User: The target is the Activator of Hsp90 ATPase homologue 1/2-like C-terminal domain-containing protein from Planctobacterium marinum: MLHFALEGTFNDNVDNLFSAWHEPKKLINWFNLNDLVIGQIMSDFRVGGKFRFHLYDVAGESHILMGEYMDIQPNTRLQFSWQWVGEPHLSEVEVLFDDVDARTTNIQLIHSGFDDEEDKVLHHQAWLGCLDRLVLASR

The starting binder is a nanobody: QVQLVESGGGLVQVGGSLRLSCVVSGSISSLYIYGWYRQAPGKRREMVADITSDGRTKYAGSVKGRFTISRDNAKKTSYLQMNNVKPEDTGVYYCRLKYYVSYWGQGTQVTVSS

Folding the sequences together gives this model.
């Protein structure tokens, strides 16, 4: 199974950055996947809770991303599953938050469980764009 | 809505050539991957070829060196050039358009006769 890891340094405290990964009002500002733009967010933020994100392409068609929260350690770790509606394959995302100081947080993201190299490359490109937007939102 | 229309299937002699086309209608991102898959009777649908937006290609081992995938982004069209066809190339060929989710054509029959 294929994977990739990313990391970044963010000019915000860990509380704000952790909440950006689960609060719909914050997610809407940064969580776009390449040219897919997030629109509707439904999330039950607890271990075993599910999320369902509606992302819209350039034609206005909805693409639905769904998953389940597998681990939640406040300000430290998120782990959740990742599956596009209409595709049978499921992958997993782990996000690690490192509290450097009151104005700085390091984030490491691991996306694992790809069975196709091109699907991995597509998601790697998408996450790079997402994290760039999160950096800008954290200034 | 995105629709995929395949053409060019039919009967071809062993050792012959055939060119399949897939035209995409609707507005699509340039990031989509075009692919061709095939399904022989009693078998799973299997990848034949993929081509990325920047032109990188991937082929099944059984067709490498004989088949060529290409794309014309301006025409929103993918092509599969099938050369030196063999009996085992017989099947229904499906066009695939993949971003995060796949769109599929209806399939076109290719039959290789001796």
């Amino acid at each position: 199974m294929l994977h990739f890891a990313l990391e970044g340094t963010f000019n915000d405290n860990v509380d704000n950055l952790f909440s950006a990964w689960h609060e719909p009002k914050k997610l809407i500002n940064w969580f776009n996947l390449n040219d897919l733009v997030i629109g509707q967010i439904m999330s039950d933020f607890r271990v075993g809770g599910k999320f369902r994100f509606h992302l819209y392409d350039v034609a206005g068609e909805s693409h639905i991303l769904m998953g389940e929260y597998m681990d939640i350690q406040p300000n430290t770790r998120l782990q959740f599953s990742w599956q596009w509606v209409g595709e049978p394959h499921l992958s997993e995302v782990e996000v690690l938050f490192d509290d450097v100081d009151a104005r700085t947080t390091n984030i490491q993201l691991i996306h694992s469980g790809f069975d196709d190299e091109e699907d991995k490359v597509l998601h790697h490109q998408a996450w790079l764009g997402c994290l760039d937007r999160l950096v800008l939102a954290s200034r | 809505q995105v629709q995929l229309v395949e053409s060019g299937g039919g009967l071809v002699q062993v050792g012959g050539s055939l060119r399949l086309s897939c035209v995409v209608s609707g507005s699509i991102s340039s990031l989509y991957i075009y692919g061709w898959y095939r399904q022989a009777p009693g078998k799973r649908r299997e990848m034949v070829a993929d081509i990325t937006s920047d032109g990188r290609t991937k082929y099944a081992g059984s067709v490498k060196g004989r088949f060529t995938i290409s794309r014309d982004n301006a025409k929103k069209t993918s092509y599969l050039q099938m050369n030196n066809v063999k009996p085992e190339d017989t099947g229904v060929y499906y066009c695939r358009l993949k971003y995060y989710v796949s769109y599929w054509g209806q399939g076109t029959q290719v039959t290789v006769s001796s």

Where does it sit?

Model: With each chain numbered sequentially, the binder's CDR3 meets a hydrophobic patch of target Leu36, Trp84 and Leu122, plus the acidic Asp35, Glu87 and Asp119. CDR1 and CDR2 both reach target Glu118 on a helix. All structures and binding outcomes here are computed predictions, not measurements.

User: Round one puts isoleucine in place of Leu31 and tyrosine in place of Asp54. What happens?

Model: In CDR1, Leu31 rests against target Asn34; Asp54 in CDR2 has no steady partner. The variant scores below the start, which remains the template, the best design so far. No reliable pose emerges to explain why.

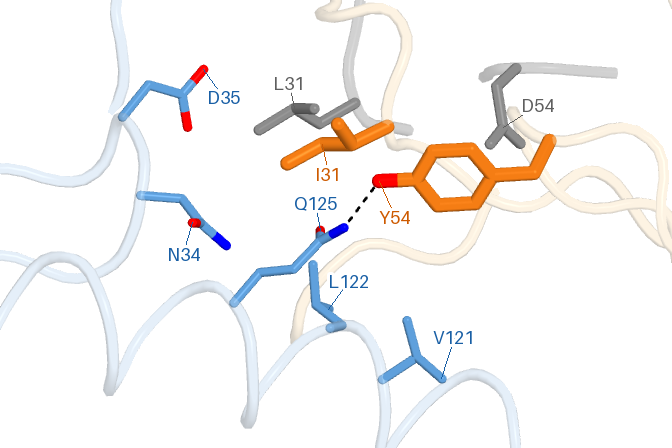
Isoleucine replaces Leu31 and tyrosine replaces Asp54, with old side chains gray, new ones orange, and target residues including Asn34 and Leu122 blue. Only one of the repeated predictions is pictured each time, with dashes for its possible hydrogen bonds; the discussion ignores those that don't recur across predictions.

User: What about isoleucine in place of Leu31, threonine in place of Ile33 and phenylalanine in place of Tyr100?

Model: Leu31 touches target Asn34, and Ile33 target Glu118. Tyr100, in CDR3, hydrogen-bonds to target Asn34 and lies against Leu36, Trp84, Leu122 and His123. Predicted affinity increases, making this the template. Phe100 keeps those neighbors and adds target Leu33 and Ala126, while Ile31 and Thr33 make little contact. This largely nonpolar pocket may prefer a ring without a hydroxyl, though no mutation is isolated.

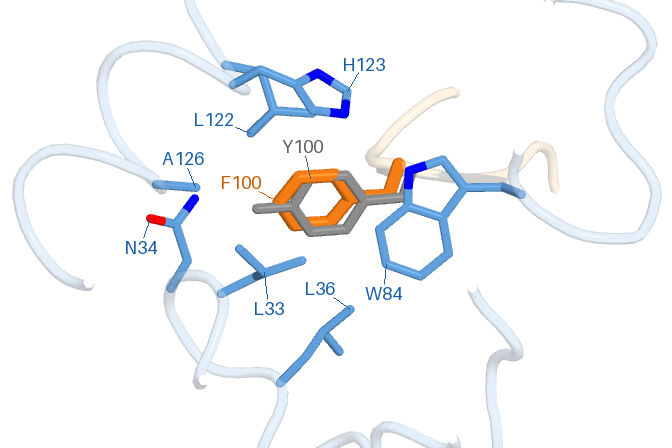
Phenylalanine replaces Tyr100, shown with target Leu33, Leu36, Trp84 and Ala126.

User: And proline in place of Ser27, tryptophan in place of Tyr99 and aspartate in place of Tyr103?

Model: Ser27 grazes target Val58 and Ala59, and Tyr103 grazes target Asp57, Glu61 and His63. Tyr99 hydrogen-bonds to target Asn34 and Asp35. This scores far below the template and cannot be placed confidently. Tryptophan may disrupt those bonds, and aspartate may repel the nearby acids.

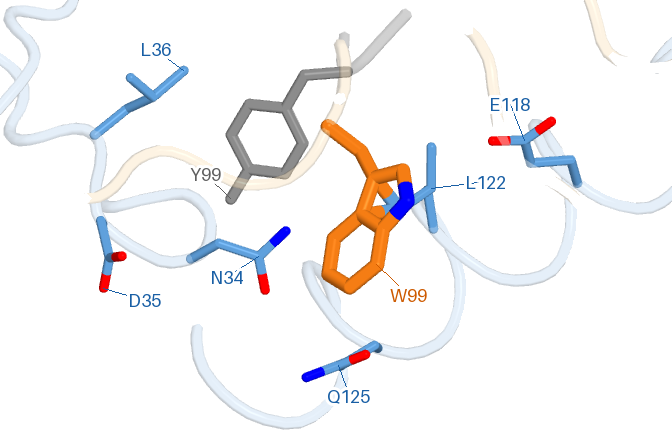
Tryptophan replaces Tyr99, shown with target Asn34, Asp35 and Leu122.

User: How about histidine in place of Phe100 and isoleucine in place of Val101?

Model: Phe100 fills the pocket, while Val101 meets target Trp84 and Glu87. Predicted affinity decreases sharply, with no dependable pose. Polar histidine probably suits the pocket's leucines poorly, though isoleucine may contribute.

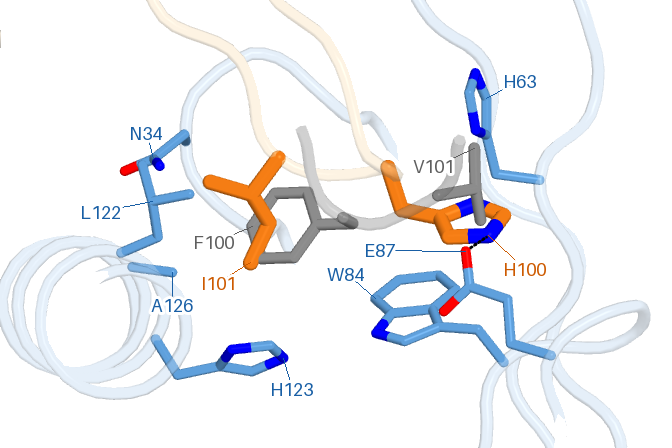
Histidine replaces Phe100 and isoleucine replaces Val101, shown with target Trp84, Glu87 and Leu122.

User: What follows from asparagine in place of Ser29 and aspartate in place of Ser30?

Model: In CDR1, Ser29 hydrogen-bonds to target Asp35; Ser30 has no stable contact. The pair scores above the template and is carried forward. Asn29 bonds to target Gln125, while Asp30 stays free. Binder Ile31 gains packing against target Glu118 and Leu122, and binder Ser53 gains a backbone hydrogen bond to Glu118, although binder Arg56 loses its salt bridge there. The longer amide may settle CDR1 against the helix.

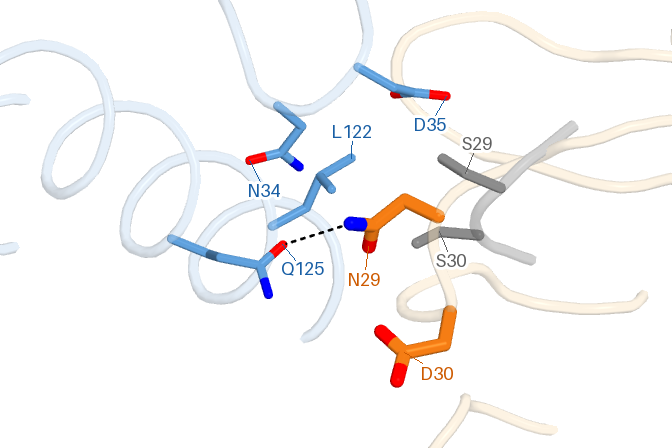
Asparagine replaces Ser29 and aspartate replaces Ser30, shown with target Asp35 and Gln125.

User: Next, valine in place of Ser27 and asparagine in place of Ser53?

Model: Ser27 brushes target Asp35 and Val58; Ser53 hydrogen-bonds to target Glu118. A large decrease in predicted affinity follows. The pose is uncertain, but asparagine may be too large for serine's close approach to the glutamate.

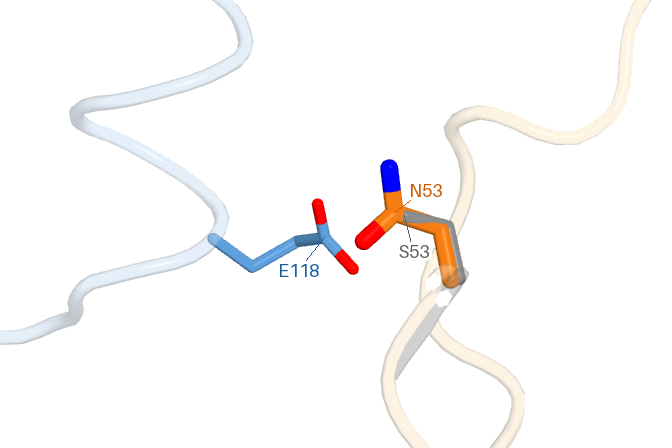
Asparagine replaces Ser53, overlaid on the earlier design's pose with target Glu118.

User: What of threonine in place of Ile31 and proline in place of Phe100?

Model: Ile31 lies along target Glu118, Val121, Leu122 and Gln125, and Phe100 occupies the pocket. This round scores far below the template, without a trustworthy pose. Both mutations remove hydrophobic surface, and proline may also distort CDR3.

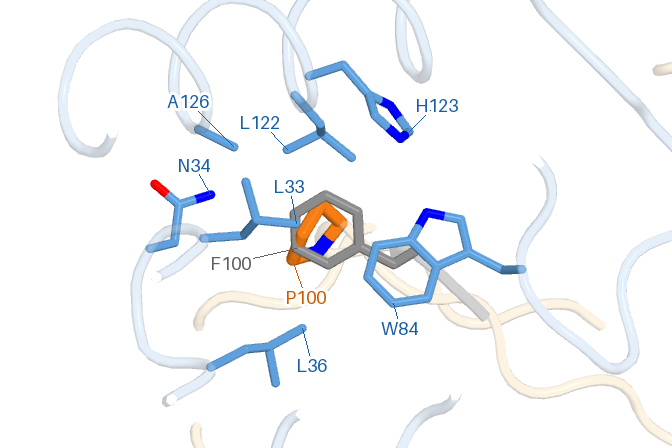
Proline replaces Phe100, shown with target Leu36, Trp84 and Leu122.

User: And serine in place of Thr52 with lysine in place of Arg56?

Model: In CDR2, Thr52 presses on target Glu118, and Arg56 skims target Glu117 and Glu118. Predicted affinity decreases greatly. Ser52 keeps its contact, Lys56 has no steady one, and CDR1 loses its hydrogen bond to target Gln125 and its packing against Glu118 and Leu122. Perhaps CDR2 helps position CDR1.

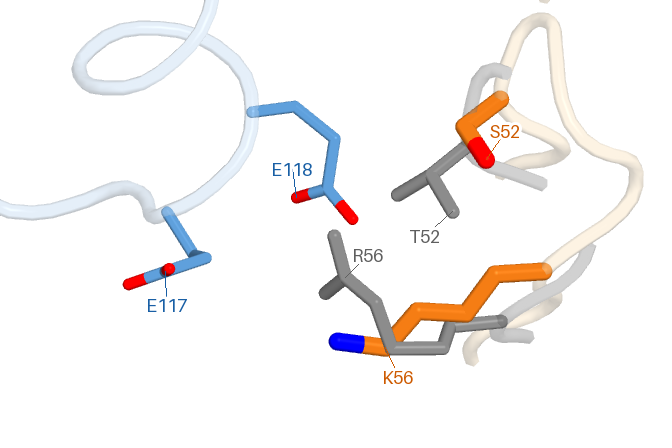
Serine replaces Thr52 and lysine replaces Arg56, shown with target Glu117 and Glu118.

User: How does arginine in place of Ser53 fare, with tyrosine in place of Lys58?

Model: Ser53 bonds to target Glu118; Lys58 has no regular partner. The result scores below the template. Arg53 only grazes the glutamate, and the same CDR1 contacts disappear, although binder Arg56 regains its salt bridge. Close fit seems to matter more here than opposite charge.

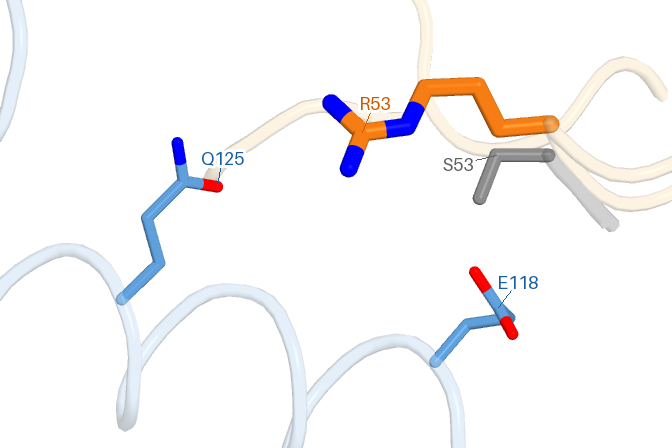
Arginine replaces Ser53, shown with target Glu118 and Gln125.

User: Suppose there is lysine in place of Tyr32, asparagine in place of Arg56 and arginine in place of Tyr99?

Model: Tyr32 and Arg56 lightly touch target Glu118, while Tyr99 links target Asn34, Asp35 and Leu122. Predicted affinity decreases steeply. The pose shifts, Lys32 and Asn56 lack steady contacts, and CDR1 again loses helix contacts. Arg99 merely brushes target His63, Asp119 and Leu122, suggesting that tyrosine's ring and hydrogen bonds help orient the binder.

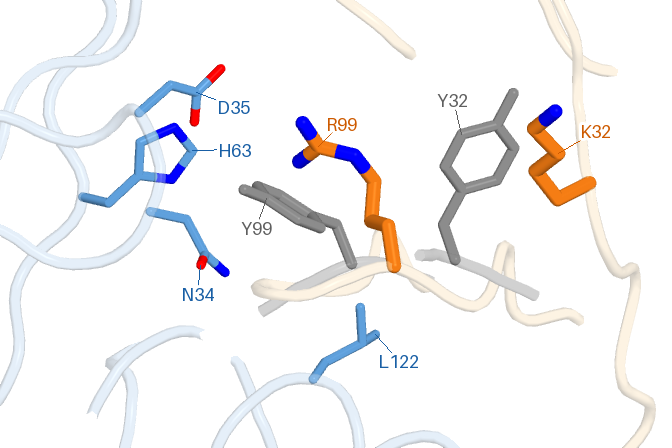
Arginine replaces Tyr99 and lysine replaces Tyr32, shown with target Asn34, Asp35, His63 and Leu122.

User: What about methionine in place of Tyr34, tyrosine in place of Asp54 and phenylalanine in place of Val101?

Model: Binder Tyr34 has no steady contact, Asp54 grazes target Glu118, and Val101 meets target His63, Trp84 and Glu87. This scores above the template and replaces it. Phe101 keeps those partners and adds target Leu36; Met34 stays free, and Tyr54 skims target Glu117 and Glu118. The Phe101 ring plausibly covers more hydrophobic surface, though removing an acid near the glutamates could also help.

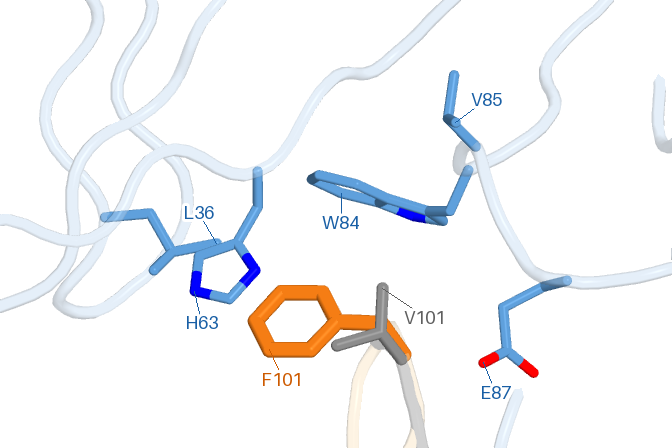
Phenylalanine replaces Val101, shown with target Leu36, His63, Trp84 and Glu87.

User: Then arginine in place of Ile31, glycine in place of Tyr54 and proline in place of Phe101?

Model: Ile31 lies along the target helix, Tyr54 brushes it, and Phe101 covers target Leu36 and Trp84. Predicted affinity decreases markedly, leaving no reliable pose. Lost nonpolar packing and altered loop flexibility are both plausible causes.

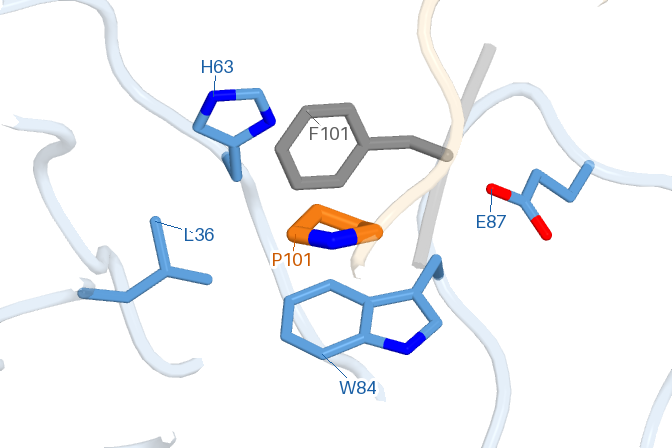
Proline replaces Phe101, shown with target Leu36, His63, Trp84 and Glu87.

User: And tyrosine in place of Ser53, tryptophan in place of Tyr99 and arginine in place of Phe100?

Model: Ser53 bonds to target Glu118, Tyr99 bonds to target Asn34 and Asp35, and Phe100 fills the pocket. The variant scores far below the template, its placement unresolved. Burying a charge in that pocket is probably costly, and the larger rings may disturb hydrogen bonds.

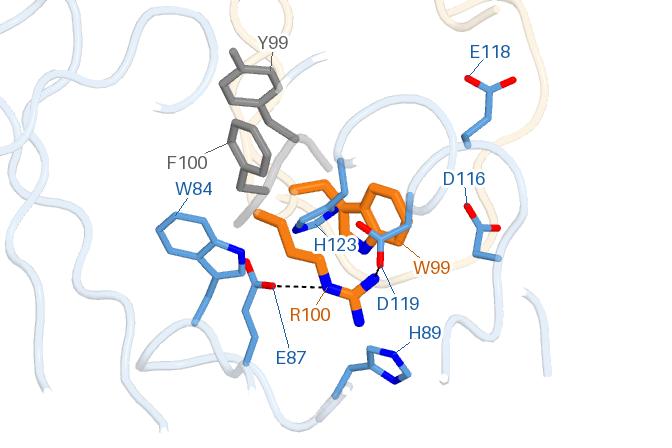
Arginine replaces Phe100 and tryptophan replaces Tyr99, shown with target Trp84, Glu87, Asp119 and His123.

User: What comes of asparagine in place of Tyr32, lysine in place of Arg96 and arginine in place of Lys98?

Model: Tyr32 grazes target Glu118. In CDR3, Arg96 and Lys98 form salt bridges with target Glu87 and Asp119, respectively. Predicted affinity decreases substantially. Asn32 still grazes and Arg98 keeps its bridge, but Lys96 makes none, and binder Thr33 loses a hydrogen bond to target Glu118. Position 96 may need arginine's reach as well as its charge.

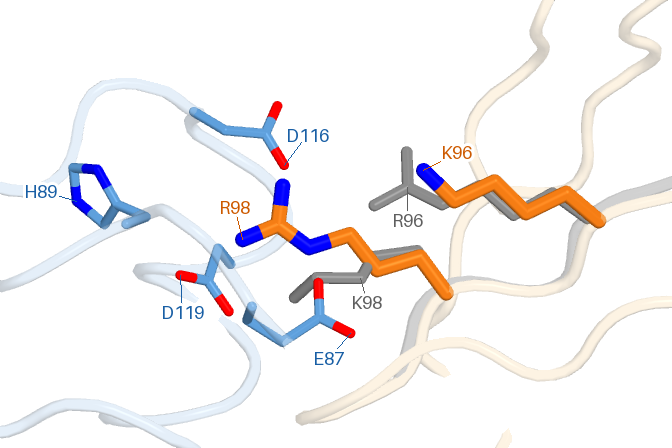
Arginine replaces Lys98 and lysine replaces Arg96, shown with target Glu87 and Asp119.

User: How about threonine in place of Asn29, arginine in place of Lys98 and asparagine in place of Phe101?

Model: Asn29 bonds to target Gln125, Lys98 pairs with target Asp119, and Phe101 covers the hydrophobic patch. This round scores far below the template. Thr29 loses the bond, and Asn101 contacts only target His63, with a hydrogen bond. Arg98 bridges both target Glu87 and Asp119, apparently too little compensation, though arginine itself may carry a cost.

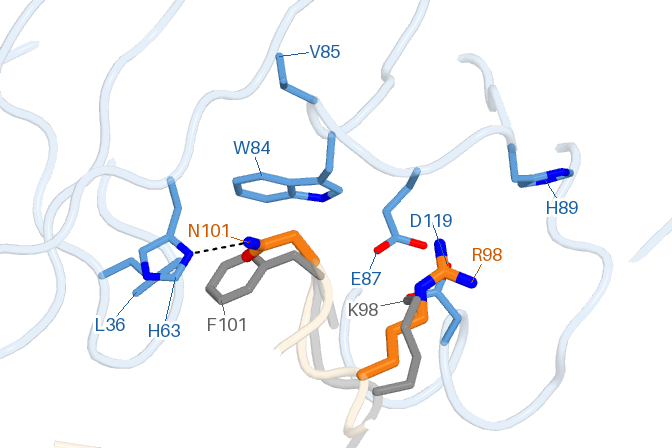
Asparagine replaces Phe101 and arginine replaces Lys98, shown with target His63, Trp84, Glu87 and Asp119.

User: Which design is best overall?

Model: The round eleven template scores far above the start, with a confidently predicted interface. It carries Asn29, Asp30, Ile31, Thr33, Met34, Tyr54, Phe100 and Phe101: QVQLVESGGGLVQVGGSLRLSCVVSGSINDIYTMGWYRQAPGKRREMVADITSYGRTKYAGSVKGRFTISRDNAKKTSYLQMNNVKPEDTGVYYCRLKYFFSYWGQGTQVTVSS

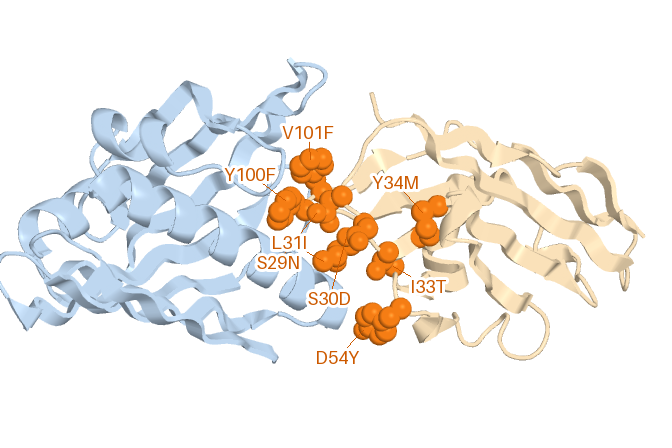
The final complex has the target pale blue, the binder pale orange and side chains differing from the start as orange spheres.

User: What does this target want from a binder?

Model: The predictions favor phenylalanines at binder positions 100 and 101 over target Leu36 and Trp84, with binder Tyr99 bonding to target Asn34 and Asp35. Around them, binder Arg96 and Lys98 pair with target Glu87 and Asp119, and binder Ser102 hydrogen-bonds to Glu87. Along the helix, they favor an amide at binder position 29 for target Gln125, nonpolar isoleucine at 31, and small hydroxyl side chains at 33, 52 and 53 around target Glu118.

Because mutations come in groups, individual preferences remain inferences. Still, the predictions disfavor polar residues or proline at 100 and 101, bulk at 53, replacing Tyr99, and treating lysine and arginine as interchangeable.